# Side-chain replacements in a minibinder for a LacI-type protein

The binder covers a surface where charged and polar loops flank a partly nonpolar helix face and a short stretch of strand. This surface belongs to the target, an HTH lacI-type domain-containing protein from Alphaproteobacteria.

Target sequence: MSDHDPAGSPGRPDAPARPTLKTIAEMTGLGVTTVSRALKDAHDISAKTKLRVRKVADAIGYHPDRAGVRLRTGKTNVISLILDQTDKVPEFARRLIVGISDVIRGTPYHLVVTPQSRSDDPMDPVRYILNTRAADGVIITHIRPDDERVHALQKSGLPFVAHGRCLSAPDHAYHDFDNRAFCEMAAKRLIARGRKRLALLSPPSEFSYYQETLAGLAAAAQEAGIPFEVLRGIDLDSSSEVLRQAGMALRHQDYVPDGVICGSELCAMALIDGMIQSGLDVGRDIDVIAKETSDLLNFTRPRIDSLREDLIVAGQQLATHLLDVIKGHDHATLQSLSDPIPVWRNEI

The starting design is a helical minibinder of 94 residues: GREEAIEELMEEVRELIAEVKEVIAELKADDDDNKTMIAAAWEMIRILEGYLNELNFYLLSGEDEGLRPFMKEVREVMAEFKRNLNRFRRKLAQ

Co-folded model of the target and the binder:
Amino acid sequence: MSDHDPAGSPGRPDAPARPTLKTIAEMTGLGVTTVSRALKDAHDISAKTKLRVRKVADAIGYHPDRAGVRLRTGKTNVISLILDQTDKVPEFARRLIVGISDVIRGTPYHLVVTPQSRSDDPMDPVRYILNTRAADGVIITHIRPDDERVHALQKSGLPFVAHGRCLSAPDHAYHDFDNRAFCEMAAKRLIARGRKRLALLSPPSEFSYYQETLAGLAAAAQEAGIPFEVLRGIDLDSSSEVLRQAGMALRHQDYVPDGVICGSELCAMALIDGMIQSGLDVGRDIDVIAKETSDLLNFTRPRIDSLREDLIVAGQQLATHLLDVIKGHDHATLQSLSDPIPVWRNEI
Amino acid sequence: GREEAIEELMEEVRELIAEVKEVIAELKADDDDNKTMIAAAWEMIRILEGYLNELNFYLLSGEDEGLRPFMKEVREVMAEFKRNLNRFRRKLAQ
């Protein structure tokens, strides 16, 4: 597999034109040499013309030093991390960035972070990078089973790695958390503590890891011959107040769980606050097990069991895989899963 | 049967997702600022993608509990989204 191939690789669709001197010349109505001389602050170019050229260059993202380097090498020395700004998992962005930074320290690469809103086209930041060739490698998160970003990046040949798995394109590079093992282990722990009616506060059902989370719960519950349900109308993206209200309402539902699995410690804390306000004794009437991505549960009461995802390690693995993709290693060999690490705070 | 009914609904959901994407392209190509309608259309896609993922779970797991009322919900929401898309298209024609 070829890595770092310059623009114009055989068989790859042409990326949309990147801004060049010619682009500025067309937009300003000036000759290319006039634009070049204006950007170099030549004495024979009027101040008005220099300002006009500079304004256009800034508006379209033309940068003469980076443009020259790109024409010679095709490299930007940029790794772009596209982050879902809606994500409410504690410490997700910070720890991921720390892990990535640990690996790229001492290399020529710079990390650029681009937040992504779910109210916008998820392809916008990917399309920008592809159109302008703004990065040598891309890290994406919050992967869907049929993720348009994965397909576009694969088709383009631009190096990338995902935190998560695209089911419709199983050969891309990734590092993921074993969410099936997380929920299976959590369910088995609740069953060992005597719980008979399980529930899941699920991730948003649009993401790939929803299925893995649910499959793990279903496997353990089916083996034990007990019921389970996914909590309806709420998920890990629900506000803390919505989750607190849901916790208060739990005891009044048709299906009243006695063991709840939650994919976030912040979400778990909000649910527990509601449960307590409704008169439930957490640890006695009902148990909660959370996925843990920070140290918050060490300092909260009641104490609950958890399973840890190490997001610094995830960042390190993502960056390591990406650097190997950039070097031309096969994407399909750059796939890894991290195991949940149990943190049992209660007795059986 | 059951598997065929789930697969048929999944295909209908995929077709609606494609239709929503066409409307988004039309909204983007329009000269007017359609940010609110575009955001609503992307929310439709996210909800529909979630339905595909849930239906696929039922298909692969063989689980029957809750399936029939869930499939009914999916069809009702799809009907609502189709009406909303027709409203968006009528506004574009103006």
């Amino acid at each position: 597999m070829s890595d770092h191939d310059p623009a114009g690789s055989p068989g790859r669709p042409d990326a949309p034109a990147r801004p060049t001197l010619k682009t500025i010349a067309e937009m300003t109505g000036l000759g290319v040499t006039t634009v070049s001389r204006a950007l170099k602050d030549a004495h024979d170019i009027s101040a008005k013309t220099k300002l006009r050229v500079r304004k256009v260059a800034d508006a379209i993202g033309y940068h003469p030093d980076r443009a020259g380097v790109r024409l010679r090498t095709g490299k930007t020395n940029v790794i772009s991390l596209i982050l879902d700004q809606t994500d409410k998992v504690p410490e997700f962005a910070r720890r991921l960035i720390v892990g990535i930074s640990d690996v790229i320290r001492g290399t020529p690469y710079h990390l650029v972070v681009t937040p992504q809103s779910r109210s916008d086209d998820p392809m916008d930041p990917v399309r920008y990078i592809l159109n302008t060739r703004a990065a040598d490698g891309v890290i994406i998160t919050h992967i869907r089973p049929d993720d348009e970003r994965v397909h576009a990046l694969q088709k383009s040949g631009l190096p990338f790695v995902a935190h998560g798995r695209c089911l419709s394109a199983p050969d891309h590079a990734y590092h993921d958390f074993d969410n099936r093992a997380f929920c299976e282990m959590a369910a088995k722990r609740l069953i060992a503590r005597g719980r008979k009616r399980l529930a899941l506060l699920s991730p948003p059902s649009e993401f790939s890891y929803y299925q893995e989370t649910l499959a793990g719960l279903a496997a353990a519950a089916q083996e034990a011959g007990i019921p389970f349900e996914v909590l309806r109308g709420i998920d890990l993206d629900s506000s803390s107040e919505v989750l607190r209200q849901a916790g208060m309402a739990l005891r009044h539902q048709d299906y009243v769980p006695d063991g709840v699995i939650c994919g976030s410690e912040l979400c778990a804390m909000a649910l527990i606050d509601g449960m307590i306000q409704s008169g439930l004794d957490v640890g006695r009437d009902i148990d909660v097990i959370a996925k843990e991505t920070s140290d918050l549960l060490n300092f909260t009461r009641p104490r609950i069991d958890s399973l840890r995802e190490d997001l610094i390690v995830a960042g390190q693995q993502l960056a390591t895989h990406l650097l190997d993709v950039i070097k031309g290693h096969d994407h399909a060999t750059l796939q890894s899963l991290s195991d949940p690490i149990p943190v049992w705070r209660n007795e059986i | 049967g059951r598997e065929e009914a789930i697969e048929e609904l999944m295909e209908e959901v995929r077709e609606l997702i494609a239709e929503v994407k066409e409307v988004i392209a039309e909204l983007k190509a329009d000269d007017d600022d359609n940010k609110t309608m575009i955001a609503a259309a992307w929310e439709m896609i996210r909800i529909l993608e979630g339905y595909l993922n849930e239906l696929n779970f039922y298909l692969l797991s063989g689980e029957d509990e809750g399936l029939r009322p869930f499939m009914k919900e999916v069809r009702e929401v799809m009907a609502e989204f189709k009406r909303n898309l027709n409203r968006f298209r009528r506004k574009l024609a103006q």

All structures and effects on binding described here come from computation, not experiment. Each round makes replacements in the incumbent, the best design so far, and is judged against it.

Round 1. Predicted affinity for the L60Q and E65R variant goes up sharply. In the binder's loop, Glu65 has no lasting contact, whereas Arg65 forms a salt bridge with target Glu229 and lies against Tyr255, despite the target's positive Arg197 nearby. Binder position 60 makes no steady contact as either residue, so the arginine is the likelier cause, though it is not tested alone. Both replacements are carried forward.

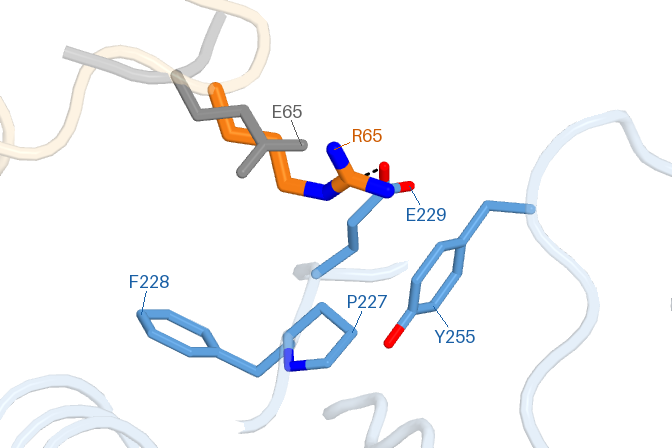
E65R beside target Pro227, Phe228, Glu229 and Tyr255, with the old side chain gray, the new one orange and target residues blue. Only one of the repeated predictions is pictured each time, with dashes for its possible hydrogen bonds; a bond that most other predictions lack is treated as absent in the text.

Round 2. It would seem that R46G with G50D leaves predicted affinity far lower. In the incumbent's second helix, Arg46 pairs with target Glu206 and rests against Arg118, while binder Gly50 grazes target Ser205 and Glu206. The variant docks differently, with Gly46 making no lasting contact and Asp50 pairing with target Arg72. Losing a salt bridge and bringing an acid toward Glu206 could each disfavor the original placement.

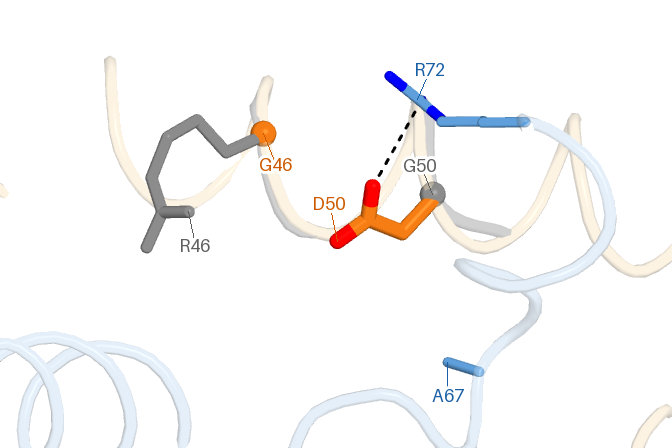
G50D and R46G with target Ala67 and Arg72, the old binder overlaid on the variant's pose.

Round 3. Should W42I and F70L be adopted, the target is expected to be held more tightly. Binder Trp42 lies on the target loop at Asp120, Asp121 and Pro122; the smaller Ile42 keeps both aspartates and trades Pro122 for Ser119. Binder position 70 only brushes target Arg232 before and after, and the backbone of binder Asn53 gains a hydrogen bond to target Gln211. Less bulk may let the helix settle better, but the two contributions cannot be separated. Both join the incumbent.

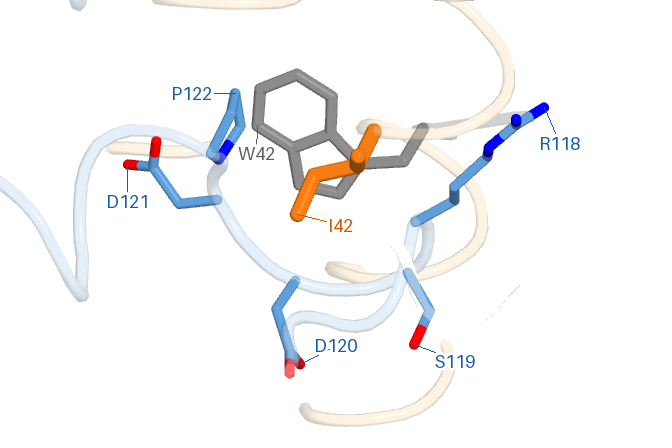
W42I beside the target loop from Arg118 to Pro122.

Round 4. The modelled interaction between the target and the E63Y variant benefits. Binder Glu63 hydrogen-bonds to target Gln222 and touches Phe228. Tyr63 gives up Gln222 but both rests against Phe228 and hydrogen-bonds to its backbone, a double role that suits a ring bearing a hydroxyl. Binder Arg65 also gains packing against target Pro227 and Tyr255, suggesting a better-seated loop. The replacement is kept.

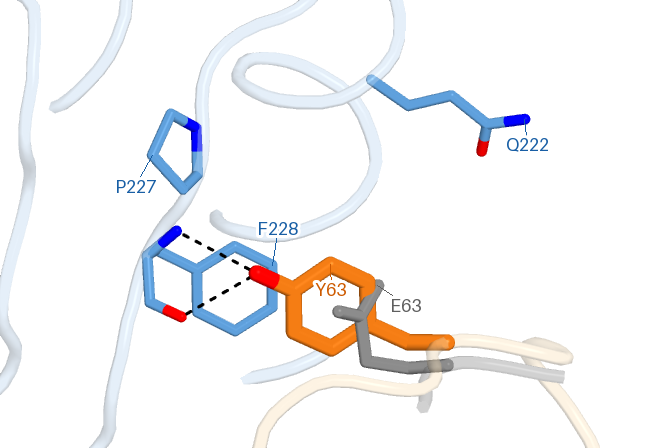
E63Y with target Gln222, Pro227 and Phe228.

Round 5. Predicted affinity for the N56H variant stays about the same. Binder Asn56 hydrogen-bonds to target Gln211, which His56 hardly reaches. Binder Asn53 gains contact with that glutamine, so the lost bond may be either compensated or worth little. The incumbent stands.

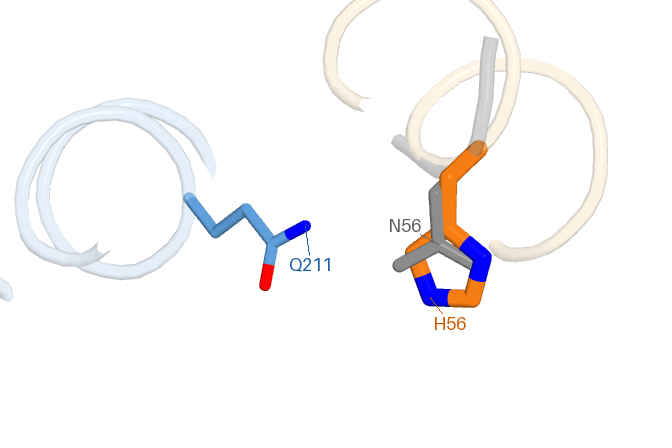
N56H with target Gln211.

Round 6. F57Y with E73D appears to leave computed affinity lower. Binder Phe57 sits on a nonpolar patch of target Leu214, Ala218 and Phe228, of which Tyr57 retains only Leu214, perhaps because its hydroxyl fits poorly there. Binder Asp73 preserves the salt bridge that Glu73 makes to target Arg232, and binder Pro69 gains contact with that arginine. However, binder Glu54 loses its own bridge to it, and binder Asn53 leaves target Pro145. Either replacement could be responsible, and neither is kept.

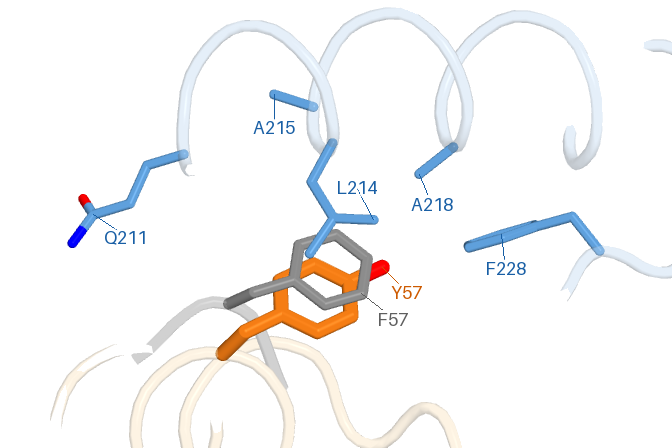
F57Y with target Gln211, Leu214, Ala215, Ala218 and Phe228.

Round 7. Should Y63A be adopted, the target is predicted to be held more weakly. Alanine loses both the packing and the backbone hydrogen bond that binder Tyr63 makes with target Phe228, and binder Arg65 slips off target Pro227. Together with round 4, this suggests that tyrosine contributes contacts of value, beyond simply displacing a negative charge. Tyr63 stays.

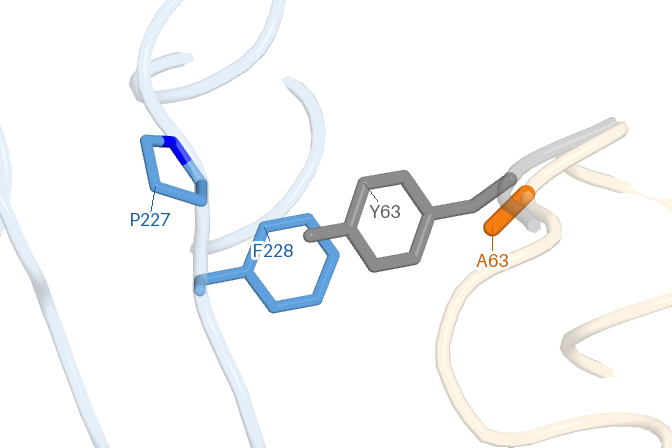
Y63A with target Pro227 and Phe228.

Round 8. The computed interaction between the target and the G50Q variant suffers badly. Binder Gln50 retains glycine's backbone hydrogen bond to target Ser205, presses against Ser205 and Glu206, and adds a hydrogen bond to the latter. Farther away, binder Glu54 loses its salt bridge to target Arg232, and binder Arg65 loses target Tyr255. A side chain here plausibly wedges the helix away from its best position, outweighing the local gains. Gly50 stays.

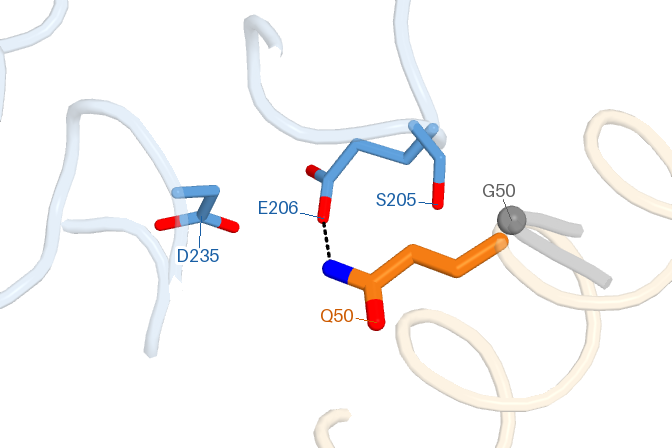
G50Q with target Ser205, Glu206 and Asp235.

Round 9. Predicted affinity for the G50T and R65Y variant drops steeply. The variant cannot be placed reliably on the target, so its contacts offer no explanation. Threonine adds branched bulk where binder Gly50 meets target Ser205, and tyrosine cannot reproduce the salt bridge from binder Arg65 to target Glu229. Either might do the damage, and the incumbent is unchanged.

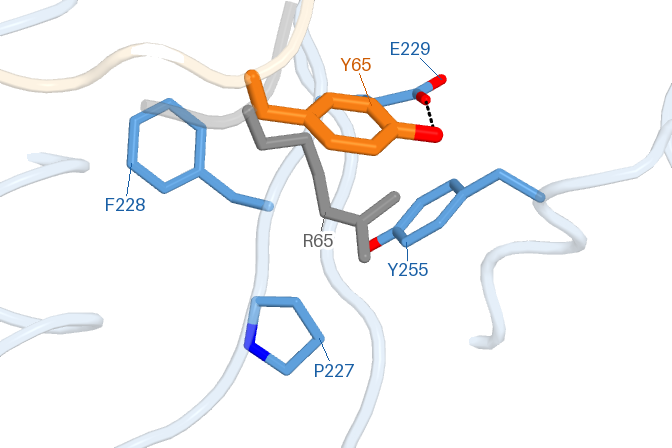
R65Y with target Pro227, Phe228, Glu229 and Tyr255.

Round 10. It would seem that R46D with F57W leaves modelled affinity much lower. The binder adopts another pose, in which Asp46 pairs with target Lys40 and binder Trp57 lies against target Lys75 and Pro108. At the original site, aspartate would probably repel target Glu206, the partner of binder Arg46, and tryptophan may be too large for the patch that binder Phe57 covers. Both replacements are set aside.

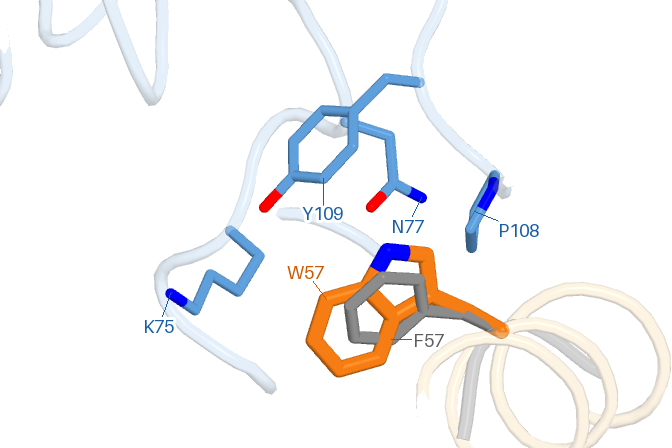
F57W with target Lys75, Asn77, Pro108 and Tyr109, the old binder overlaid on the variant's pose.

Round 11. Should N56M be adopted, the target is expected to be held about equally tightly. Methionine rests against target Gln211 where binder Asn56 hydrogen-bonds to it, apparently an even exchange. The incumbent keeps asparagine.

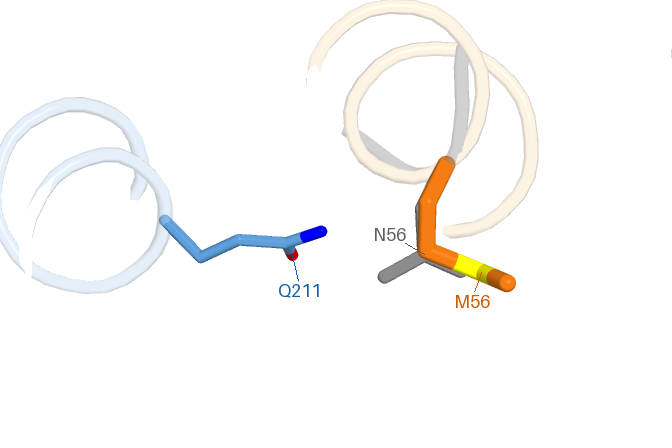
N56M with target Gln211.

Round 12. The predicted interaction between the target and the E49N and G50Q variant suffers greatly. Binder Glu49 forms a salt bridge with target Arg144, whereas the shorter, neutral Asn49 finds no steady partner. Binder Gln50 again presses on target Ser205 and Glu206, and binder Ile42 loses target Asp120 and Asp121. Since G50Q alone causes a large drop, the cost of E49N remains unknown. Neither is kept.

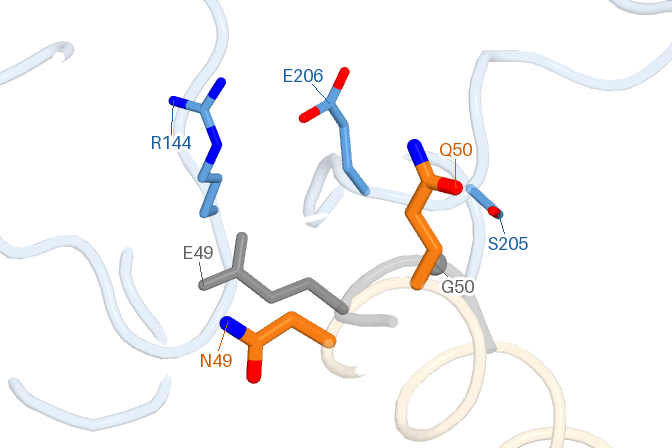
G50Q and E49N with target Arg144, Ser205 and Glu206.

Round 13. Predicted affinity for the E54W and F57Y variant falls a long way. No dependable placement emerges, so only the old contacts can guide interpretation. Binder Glu54 hydrogen-bonds to target Ser205, lies against Tyr210 and pairs with Arg232; tryptophan removes its charge and adds bulk. F57Y also features in the loss in round 6, so it may share the blame. The incumbent stands.

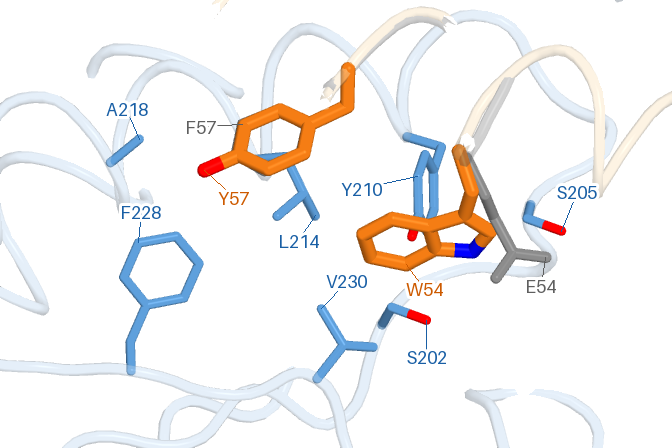
E54W and F57Y overlaid on the earlier design's pose, with target residues including Ser205, Tyr210, Leu214, Ala218 and Phe228.

Round 14. N56Q seems to leave predicted affinity about where it was. Binder Gln56 touches target Gln211 without the hydrogen bond that Asn56 makes. As with histidine and methionine, that bond looks dispensable, and the incumbent is retained.

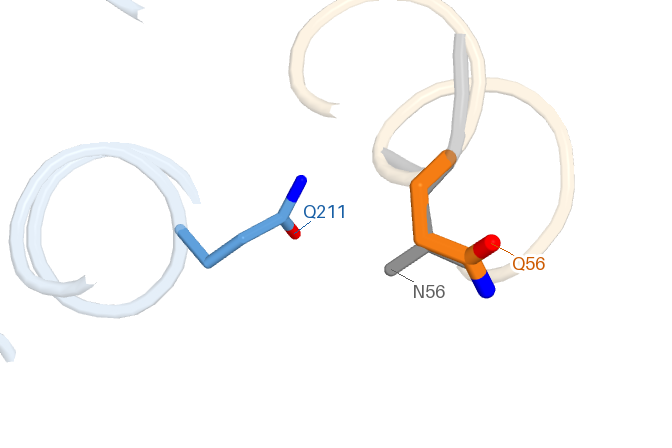
N56Q with target Gln211.

The best design carries L60Q, E65R, W42I, F70L and E63Y. It is predicted to bind far better than the start, and its interface is modelled with confidence.

Final sequence: GREEAIEELMEEVRELIAEVKEVIAELKADDDDNKTMIAAAIEMIRILEGYLNELNFYLQSGYDRGLRPLMKEVREVMAEFKRNLNRFRRKLAQ

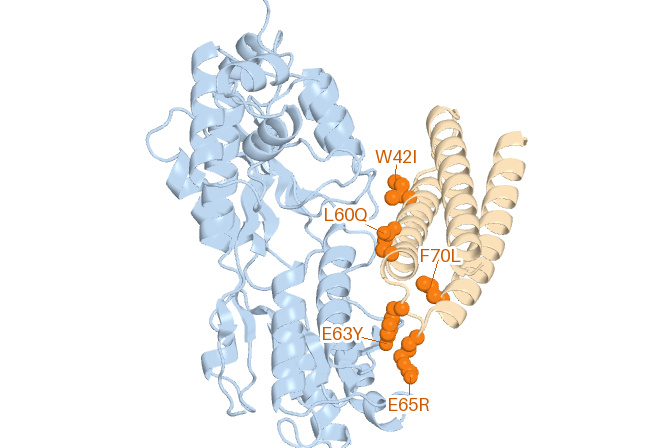
The final complex, with the target pale blue, the binder pale orange and side chains that differ from the start as orange spheres.

The predictions favor a binder whose second helix lies close to the target, with the following loop engaging the strand. In that loop, they favor tyrosine at 63 against target Phe228, supported by single replacements, and arginine at 65 beside target Glu229, supported only by paired ones. On the helix, the clearest preference is glycine at 50, facing target Ser205.

Paired replacements also point, less firmly, to a compact hydrophobic residue at binder position 42, a positive one at 46 for target Glu206, an acid at 54 for target Arg232, and phenylalanine at 57 for the nonpolar patch. Binder Lys28, Glu49 and Glu73 supply further salt bridges, and binder Asn53 bonds to the target backbone, though their individual worth is untested. Binder position 56 tolerates every residue tried. The predictions argue against adding a side chain at 50 or trimming 63 to alanine, and suggest caution about removing the charges at 46, 54 and 65 or making the ring at 57 larger or more polar.